Student: The target is bacterial transcription antitermination protein NusB: MATTQGVQNRRRSREIALQVLYSLAQGNVSYDQTFDMYVHEAPLVQAYALKLIQGVQAHQDAILAEVGAHTENWGIDRVAVVDRVILSIAVFEMKYGKPPIKTAIAANEAVELAKEFGGAESGSFVNGVLRGVGGAGD
The starting minibinder is: MSREKRLRFLRVLAYLQYGEDDEEVEKELFEMIREFSEEDLKELVKFLKESGVSEEKIEKAIKKAFS

This is the structural model for those sequences.
């Protein structure tokens, strides 16, 4: 059972992970400097952000393959960098994180990130991809 | 404390609060805990308490890592 503070901590951690992973993808920071971006956050926020960052990096090839399989004819290279990072965090939490989260939860959190950081169509795009990755049984 | 040690402490914290049911992840984490000096273990315990982890949960995790 998630507490209200626990939910808020995880949402902040996802925002941090998005900002860090986006900065890494754009070449704006070295991997060794990523902790400096969130060292001032509460320890529980830092801990979950670190888990997301390291987890996405450790599973990057598999995550991008799964996302790419569900981008229809566009392919992963046509996906905006911010949307690709949002999807990577969500797929990590759905498939590789412990405990895994349900598709509906991952999609909702991804849509919220997309509303804040993505473009006008990012929310519907990430939702559609994640529904495909999660399949019917989730 | 050094950044490397801080990151290792955060991994322990994440395990205790956010994950824990994967046997391979648990094994890797406990190996890391066993590599800490006695002084670093005391510092880890202090860090976990200050981060809101109960003493009972901390003691259980430490005992399990060394069992």
């Amino acid at each position: 059972m998630a507490t209200t503070q626990g939910v808020q901590n995880r949402r902040r951690s996802r925002e941090i992970a998005l900002q860090v992973l986006y900065s890494l993808a754009q070449g704006n920071v070295s991997y060794d400097q990523t902790f400096d971006m969130y060292v001032h956050e509460a320890p529980l926020v830092q801990a979950y952000a670190l888990k997301l960052i390291q987890g996405v990096q450790a599973h990057q090839d598999a995550i991008l393959a799964e996302v790419g399989a569900h981008t229809e004819n566009w392919g992963i290279d046509r996906v905006a960098v911010v949307d690709r990072v949002i999807l990577s965090i969500a797929v990590f939490e759905m498939k590789y994180g412990k405990p895994p989260i349900k598709t509906a939860i991952a999609a909702n959190e991804a849509v919220e990130l997309a509303k804040e950081f993505g473009g006008a169509e990012s929310g519907s795009f990430v939702n559609g991809v994640l529904r495909g990755v999660g399949g019917a049984g989730d | 404390m050094s950044r490397e040690k801080r990151l290792r402490f955060l991994r322990v914290l994440a395990y205790l609060q956010y994950g824990e049911d994967d046997e391979e992840v648990e094994k890797e984490l406990f190996e890391m805990i066993r590599e800490f000096s006695e002084e670093d273990l005391k510092e880890l315990v202090k860090f976990l308490k200050e981060s809101g982890v109960s003493e009972e949960k901390i003691e259980k995790a430490i005992k399990k890592a060394f069992s």

Tutor: All the structures and binding outcomes here are computed, and none is measured.

Student: What does R6Y+K63R do to the binder?

Tutor: It scores level with the starting design, which remains our reference. On the binder's first helix, Y6 keeps arginine's contact with target F35 and hydrogen bond to Q46, and also rests against Q46. Binder L10 loses touch with F35. Position 63, on the fourth helix, makes no lasting target contact either way.

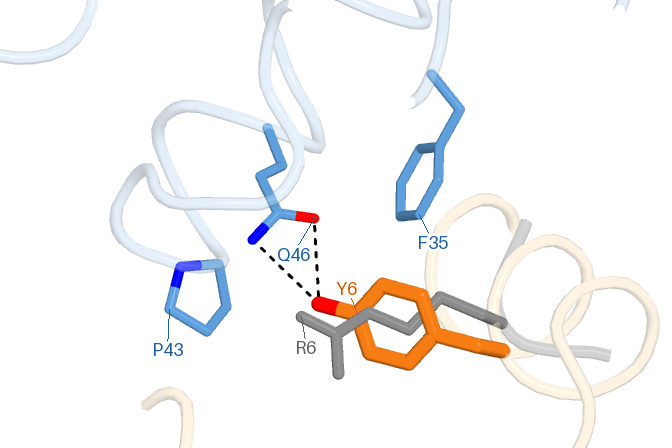
R6Y beside target F35, P43 and Q46, with the old side chain gray, the new one orange and target residues blue. In every panel, a dashed line is a polar contact in that particular model; some don't hold up in repeat predictions, and the text doesn't count them.

Student: And L13V+Q17L?

Tutor: That is a large predicted loss. In the reference, L13 lies against target P43, L44 and A47, and Q17, a turn along the first helix, meets L44. The variant cannot be placed reliably on the target. Valine may be too short for that hydrophobic patch, though either swap could be responsible.

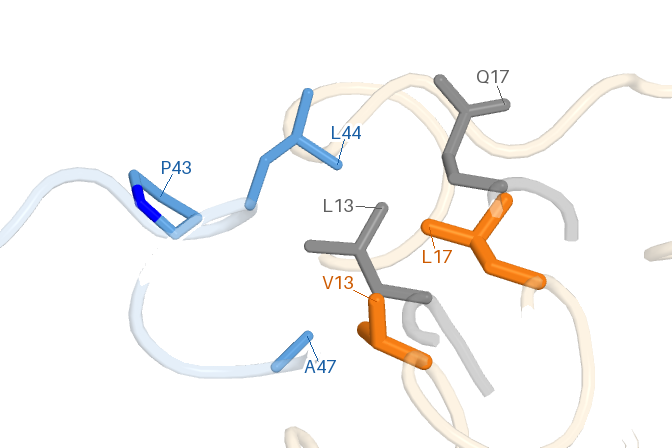
L13V+Q17L with target P43, L44 and A47.

Student: How about L7F+R11L, on the same helix?

Tutor: The modelled interface deteriorates sharply. L7 touches target F35 and L50, whereas F7 keeps only L50. Position 11 is peripheral, with arginine grazing L50 and Q54 and leucine just Q54. The rigid ring may fit poorly, but these modest contact changes don't fully explain the drop.

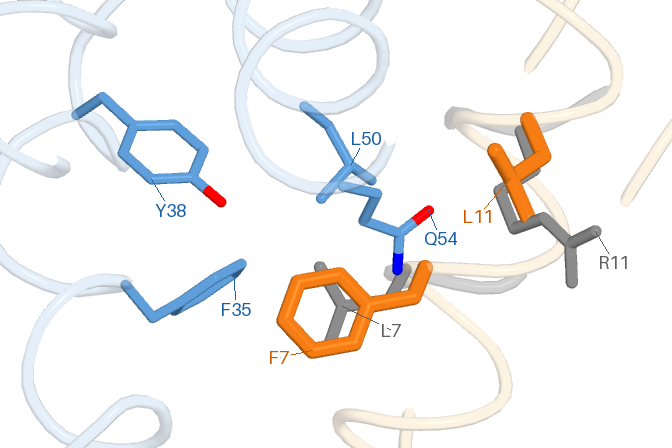
L7F+R11L with target F35, Y38, L50 and Q54.

Student: What about R6K+R11Y?

Tutor: It scores below the reference. K6 keeps the positive charge and the contact with target F35, but loses the hydrogen bond to Q46. Y11 now leans on target Q54 and hydrogen-bonds to it. Perhaps the bond to Q46 is worth more than the new one.

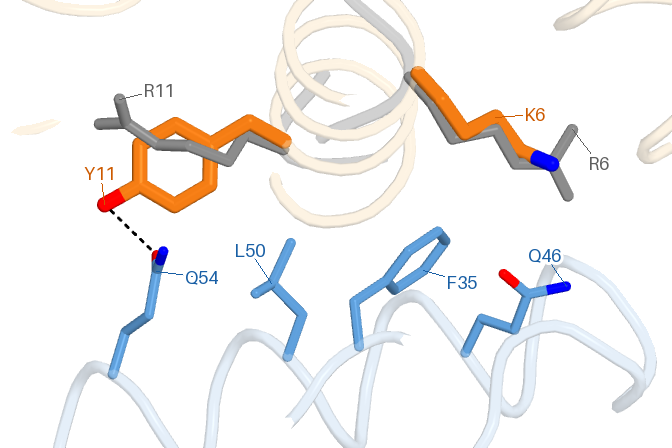
R6K+R11Y with target F35, Q46, L50 and Q54.

Student: What comes of R3H+S51F?

Tutor: It is expected to hurt badly. Near the binder's N-terminus, R3 hydrogen-bonds to the backbone of target D32; the shorter histidine touches F35 instead. On the third helix, F51 meets target P43 as serine does, but with far more bulk. Either the missing bond or crowding could account for the result.

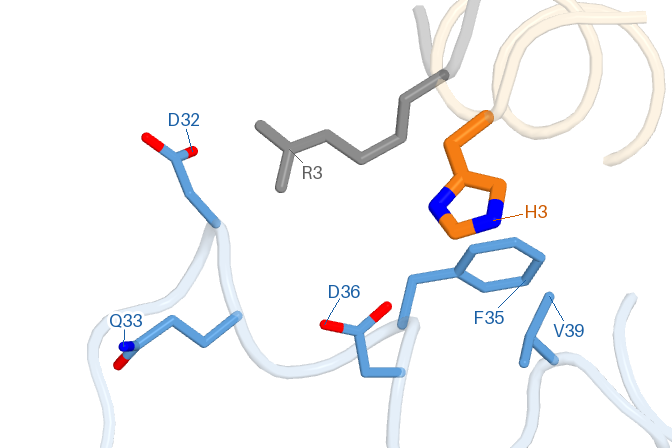
R3H with target D32, F35 and their neighbours.

Student: And R6Y+L7E?

Tutor: The modelled interface improves, and this becomes the reference. Y6 again lies against target F35 and Q46 and hydrogen-bonds to Q46. E7 gives up leucine's contact with F35 but keeps L50, while its carboxylate accepts hydrogen bonds from target Y38 and Q54. Binder R3 also engages target Y31 and T34, although binder L10 loses F35.

R6Y made no difference alongside K63R, so I suspect E7 matters, alone or together with Y6. Glutamate can serve both the greasy and polar parts of this site.

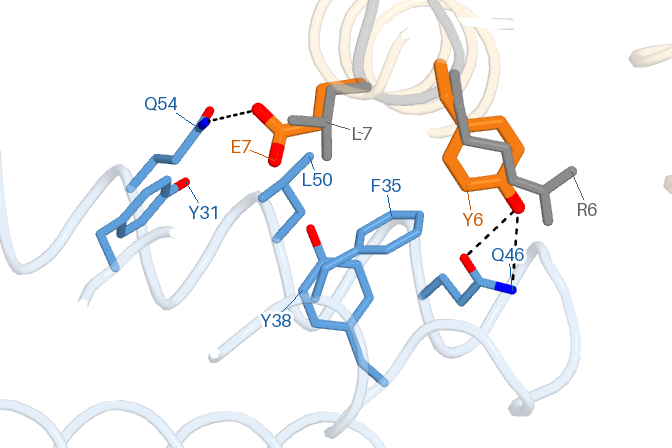
R6Y+L7E with target Y31, F35, Y38, Q46, L50 and Q54.

Student: From there, what does R11K+Y18F do?

Tutor: The prediction is essentially unchanged, so the reference stays. Either basic residue at 11 only brushes target Q54. Late in the first helix, Y18 contacts target R10, L44 and Y48 and hydrogen-bonds to L44's backbone. F18 loses that bond and R10, but sits against L44, A47 and Y48, so the hydroxyl appears dispensable.

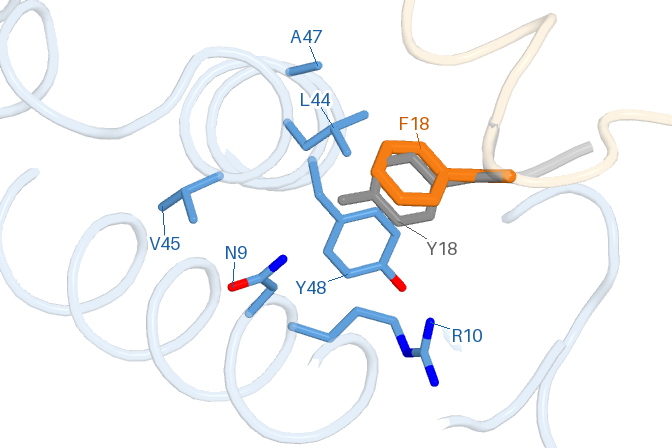
Y18F with target R10, L44, A47 and Y48.

Student: How does Y6N+L13M fare?

Tutor: It is predicted to diminish binding. The smaller N6 keeps target F35 but lets go of Q46, while M13 meets the same P43, L44 and A47 as leucine. Binder R3 trades Y31 and T34 for a salt bridge with target D36. As with R6K, losing Q46 accompanies a drop, though methionine may contribute.

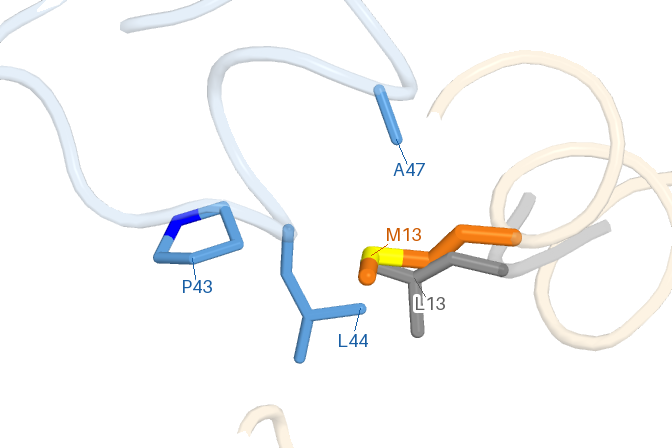
L13M with target P43, L44 and A47.

Student: What about Q17A+S54P?

Tutor: That is a predicted gain, and both swaps enter the reference. Q17 rests on target L44, which alanine only skims. Binder position 54, in a loop, has no persistent target contact before or after. The contacts don't explain the gain. Alanine favors helices and proline can stiffen a loop, so the binder may hold its shape better.

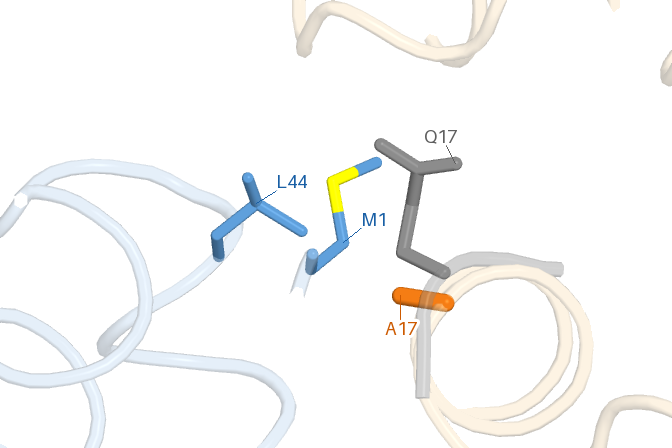
Q17A with target M1 and L44.

Student: And E23P+S51A?

Tutor: It scores about the same and isn't kept. Position 23, on the second helix, stays clear of the target. A51 only grazes target P43 and L44, where serine sits firmly against P43. Small gains elsewhere, such as binder E20 meeting target P99, bring no net benefit.

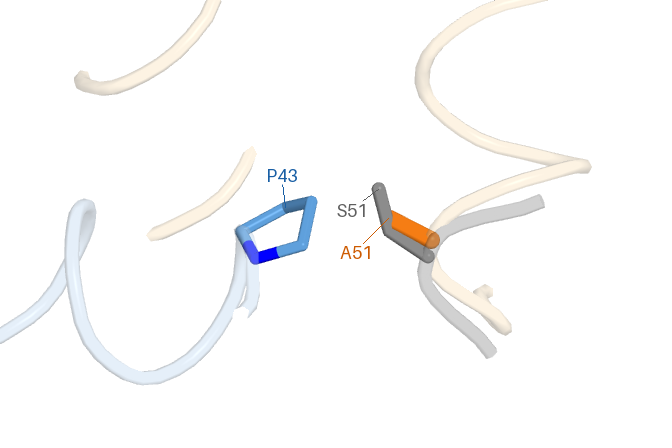
S51A with target P43.

Student: What if it is G19S+S51A?

Tutor: The prediction holds steady, and so does the reference. In the loop after the first helix, G19 brushes target K98, and serine adds only faint contact with target K51 and P99. Binder A51 again skims P43 and L44. Both sites seem to tolerate these small side chains.

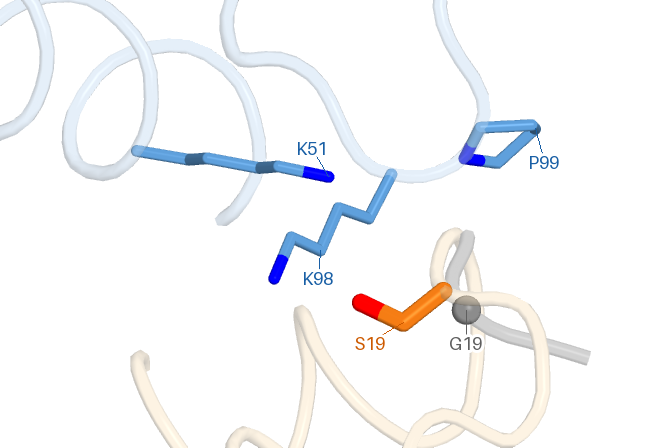
G19S with target K51, K98 and P99.

Student: What does R3K+V12I give?

Tutor: There is no clear predicted change, so it isn't adopted. R3 lies along target Y31 and F35 and hydrogen-bonds to T34 and the D32 backbone; K3 retains just F35. Position 12, also on the first helix, stays off the target. Binder E7 loses its bond to Y38, while the backbone of binder G19 gains one to target K51. Either the lost bonds are dispensable or the new contacts compensate.

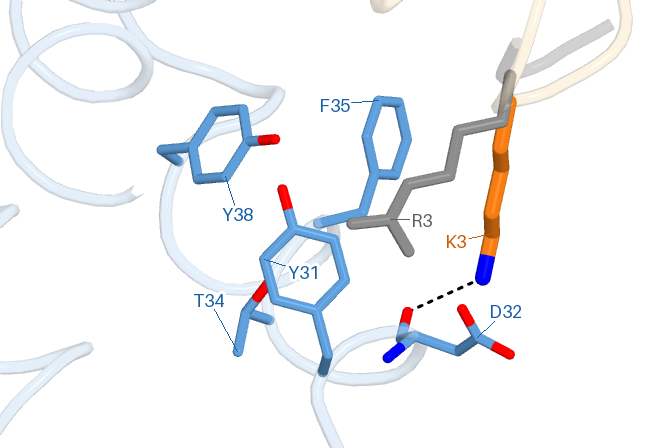
R3K with target Y31, D32, T34, F35 and Y38.

Student: And A14M+V25I?

Tutor: This variant scores below the reference. On the first helix, A14 sits against target A47, whereas methionine reaches to target K51 instead. On the second, I25 loosens valine's contact with target K98. Binder E7 also loses Y38. A small residue probably lets the helices approach closely at 14, but the swaps aren't separated.

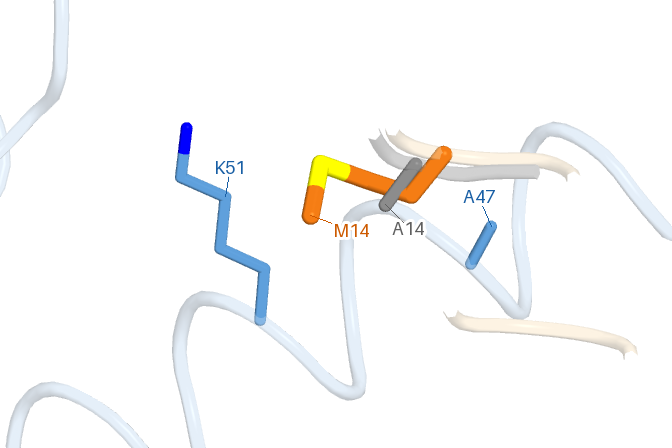
A14M with target A47 and K51.

Student: How about L13I+Y18F?

Tutor: It is expected to hurt a great deal. I13 keeps target A47 but loses P43 and L44, and binder F47 also leaves P43. F18 contacts L44, A47 and Y48, just as it does in the neutral R11K+Y18F. That points toward isoleucine, whose branch near the backbone may keep it from covering the patch as leucine does.

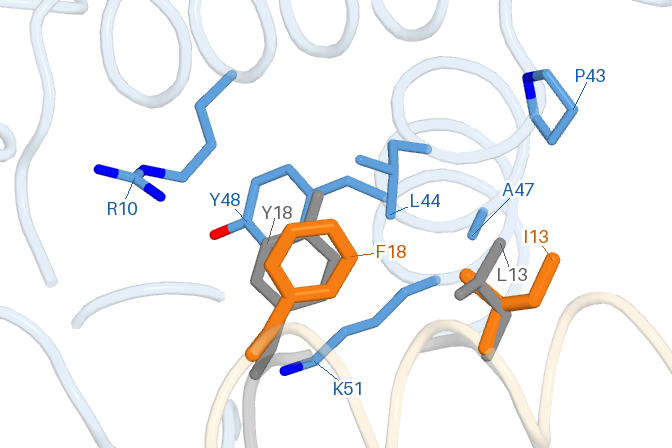
L13I+Y18F with target R10, P43, L44, A47 and Y48.

Student: And L13F+G19D?

Tutor: The modelled interface deteriorates severely. F13 touches target P43 and L44 but not A47, and binder L10 and A14 lose A47 too. The ring may be propping the helix away from the target. D19 also gives up glycine's faint contact with K98 and could strain the loop.

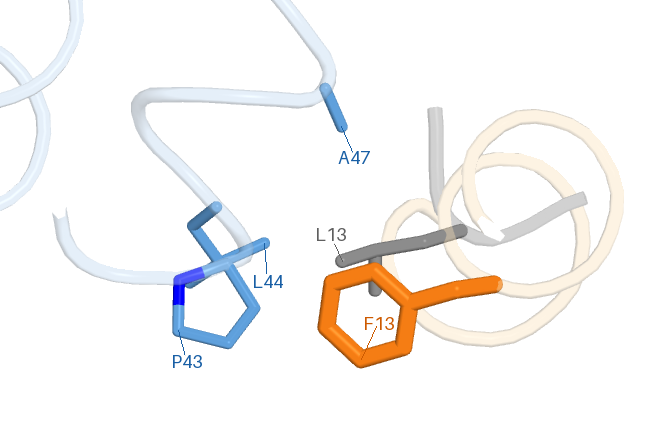
L13F with target P43, L44 and A47.

Student: What happens with L10F+S51A?

Tutor: It scores far below the reference. Midway along the first helix, L10 nestles against target Q46, A47 and L50. F10 keeps these and adds P43, and binder A51 still touches P43. Yet the neighbours shift: binder Y6 no longer rests on Q46, R3 loses T34, and E7 exchanges Y38 for Y31. Since S51A appears in neutral variants, the oversized ring is the likelier cause.

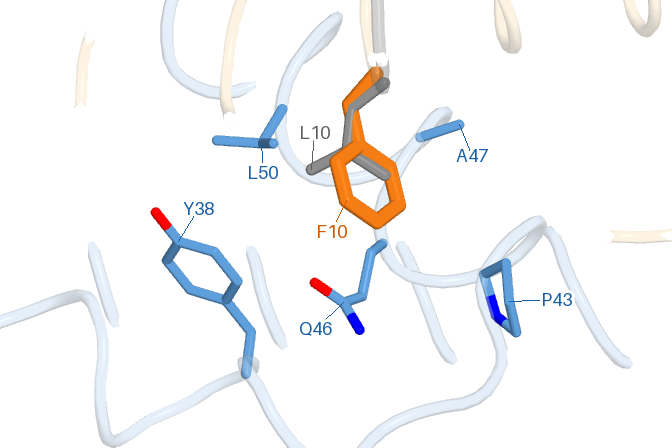
L10F with target Y38, P43, Q46, A47 and L50.

Student: What about R3F+Y18I?

Tutor: That is a predicted loss. F3 lies against target Y31, D32 and F35, but cannot make arginine's side-chain hydrogen bonds. I18 keeps Y48 while losing target R10 and the bond to L44. Lysine at 3 and phenylalanine at 18 are both tolerated without those bonds, so the missing charge or the missing ring may matter more.

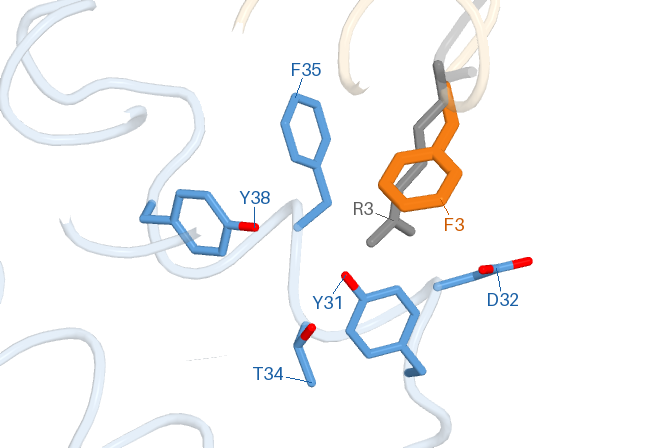
R3F with target Y31, D32, T34, F35 and Y38.

Student: And L10H+V53D?

Tutor: It is predicted to diminish binding drastically, and no dependable bound arrangement emerges. Histidine puts a polar ring where leucine meets target Q46, A47 and L50, a plausible mismatch. V53 is a loop residue without regular target contact, but a charge there could disturb the binder's own fold.

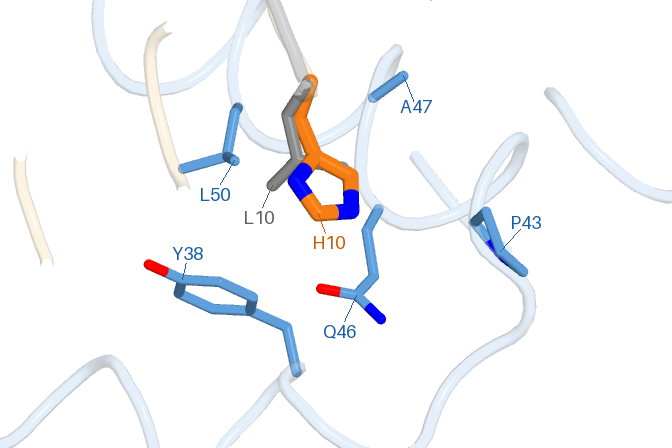
L10H with target Y38, P43, Q46, A47 and L50.

Student: How does R3E+L10Y do?

Tutor: It is a large predicted loss, with the binder's position left uncertain. E3 brings a negative charge to where arginine bonds with acidic target D32's backbone, and tyrosine puts a bulky ring in leucine's place beside A47 and L50. Repulsion and crowding are both plausible.

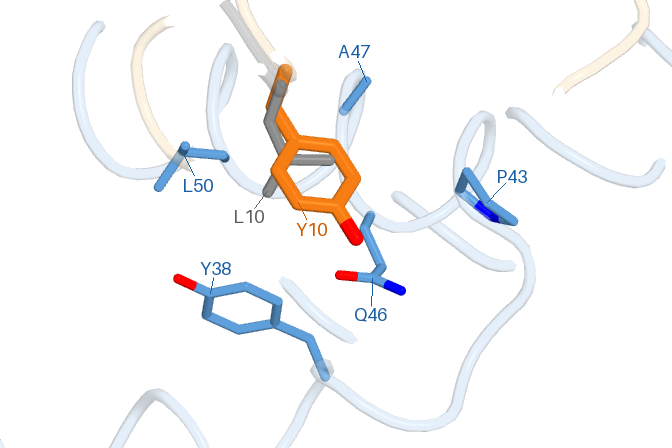
L10Y, with the variant laid onto the reference's pose, beside target Y38, P43, Q46, A47 and L50.

Student: Which design is best overall?

Tutor: The one carrying R6Y+L7E+Q17A+S54P. It scores far above the start, and its interface is predicted with confidence. Its sequence is: MSREKYERFLRVLAYLAYGEDDEEVEKELFEMIREFSEEDLKELVKFLKESGVPEEKIEKAIKKAFS

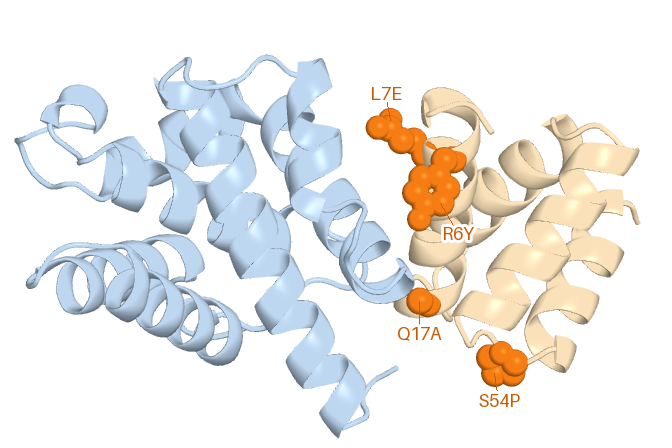
The whole final complex, with the target pale blue, the binder pale orange and side chains that differ from the start as orange spheres.

Student: So what does this target want from a binder?

Tutor: The predictions favor a helix with leucines at 10 and 13 and alanine at 14, fitted closely to target P43, L44, Q46, A47 and L50. At one end, they favor a basic residue at 3 near target Y31 and D32, tyrosine at 6 reaching F35 and Q46, and glutamate at 7 between Y38 and L50. At the other, they favor an aromatic ring at 18 against Y48. Binder D22 and V25 add support at target K98, as do binder F47 and a small residue at 51 at P43. Alanine at 17 and proline at 54 are favored as a pair.

They argue against rings at 10, replacing leucine at 13, bulk at 14 or 51, and losing the hold on Q46 or the positive charge at 3. Because the swaps come in pairs, each of these lessons is an inference, but shape appears to matter more here than adding contacts.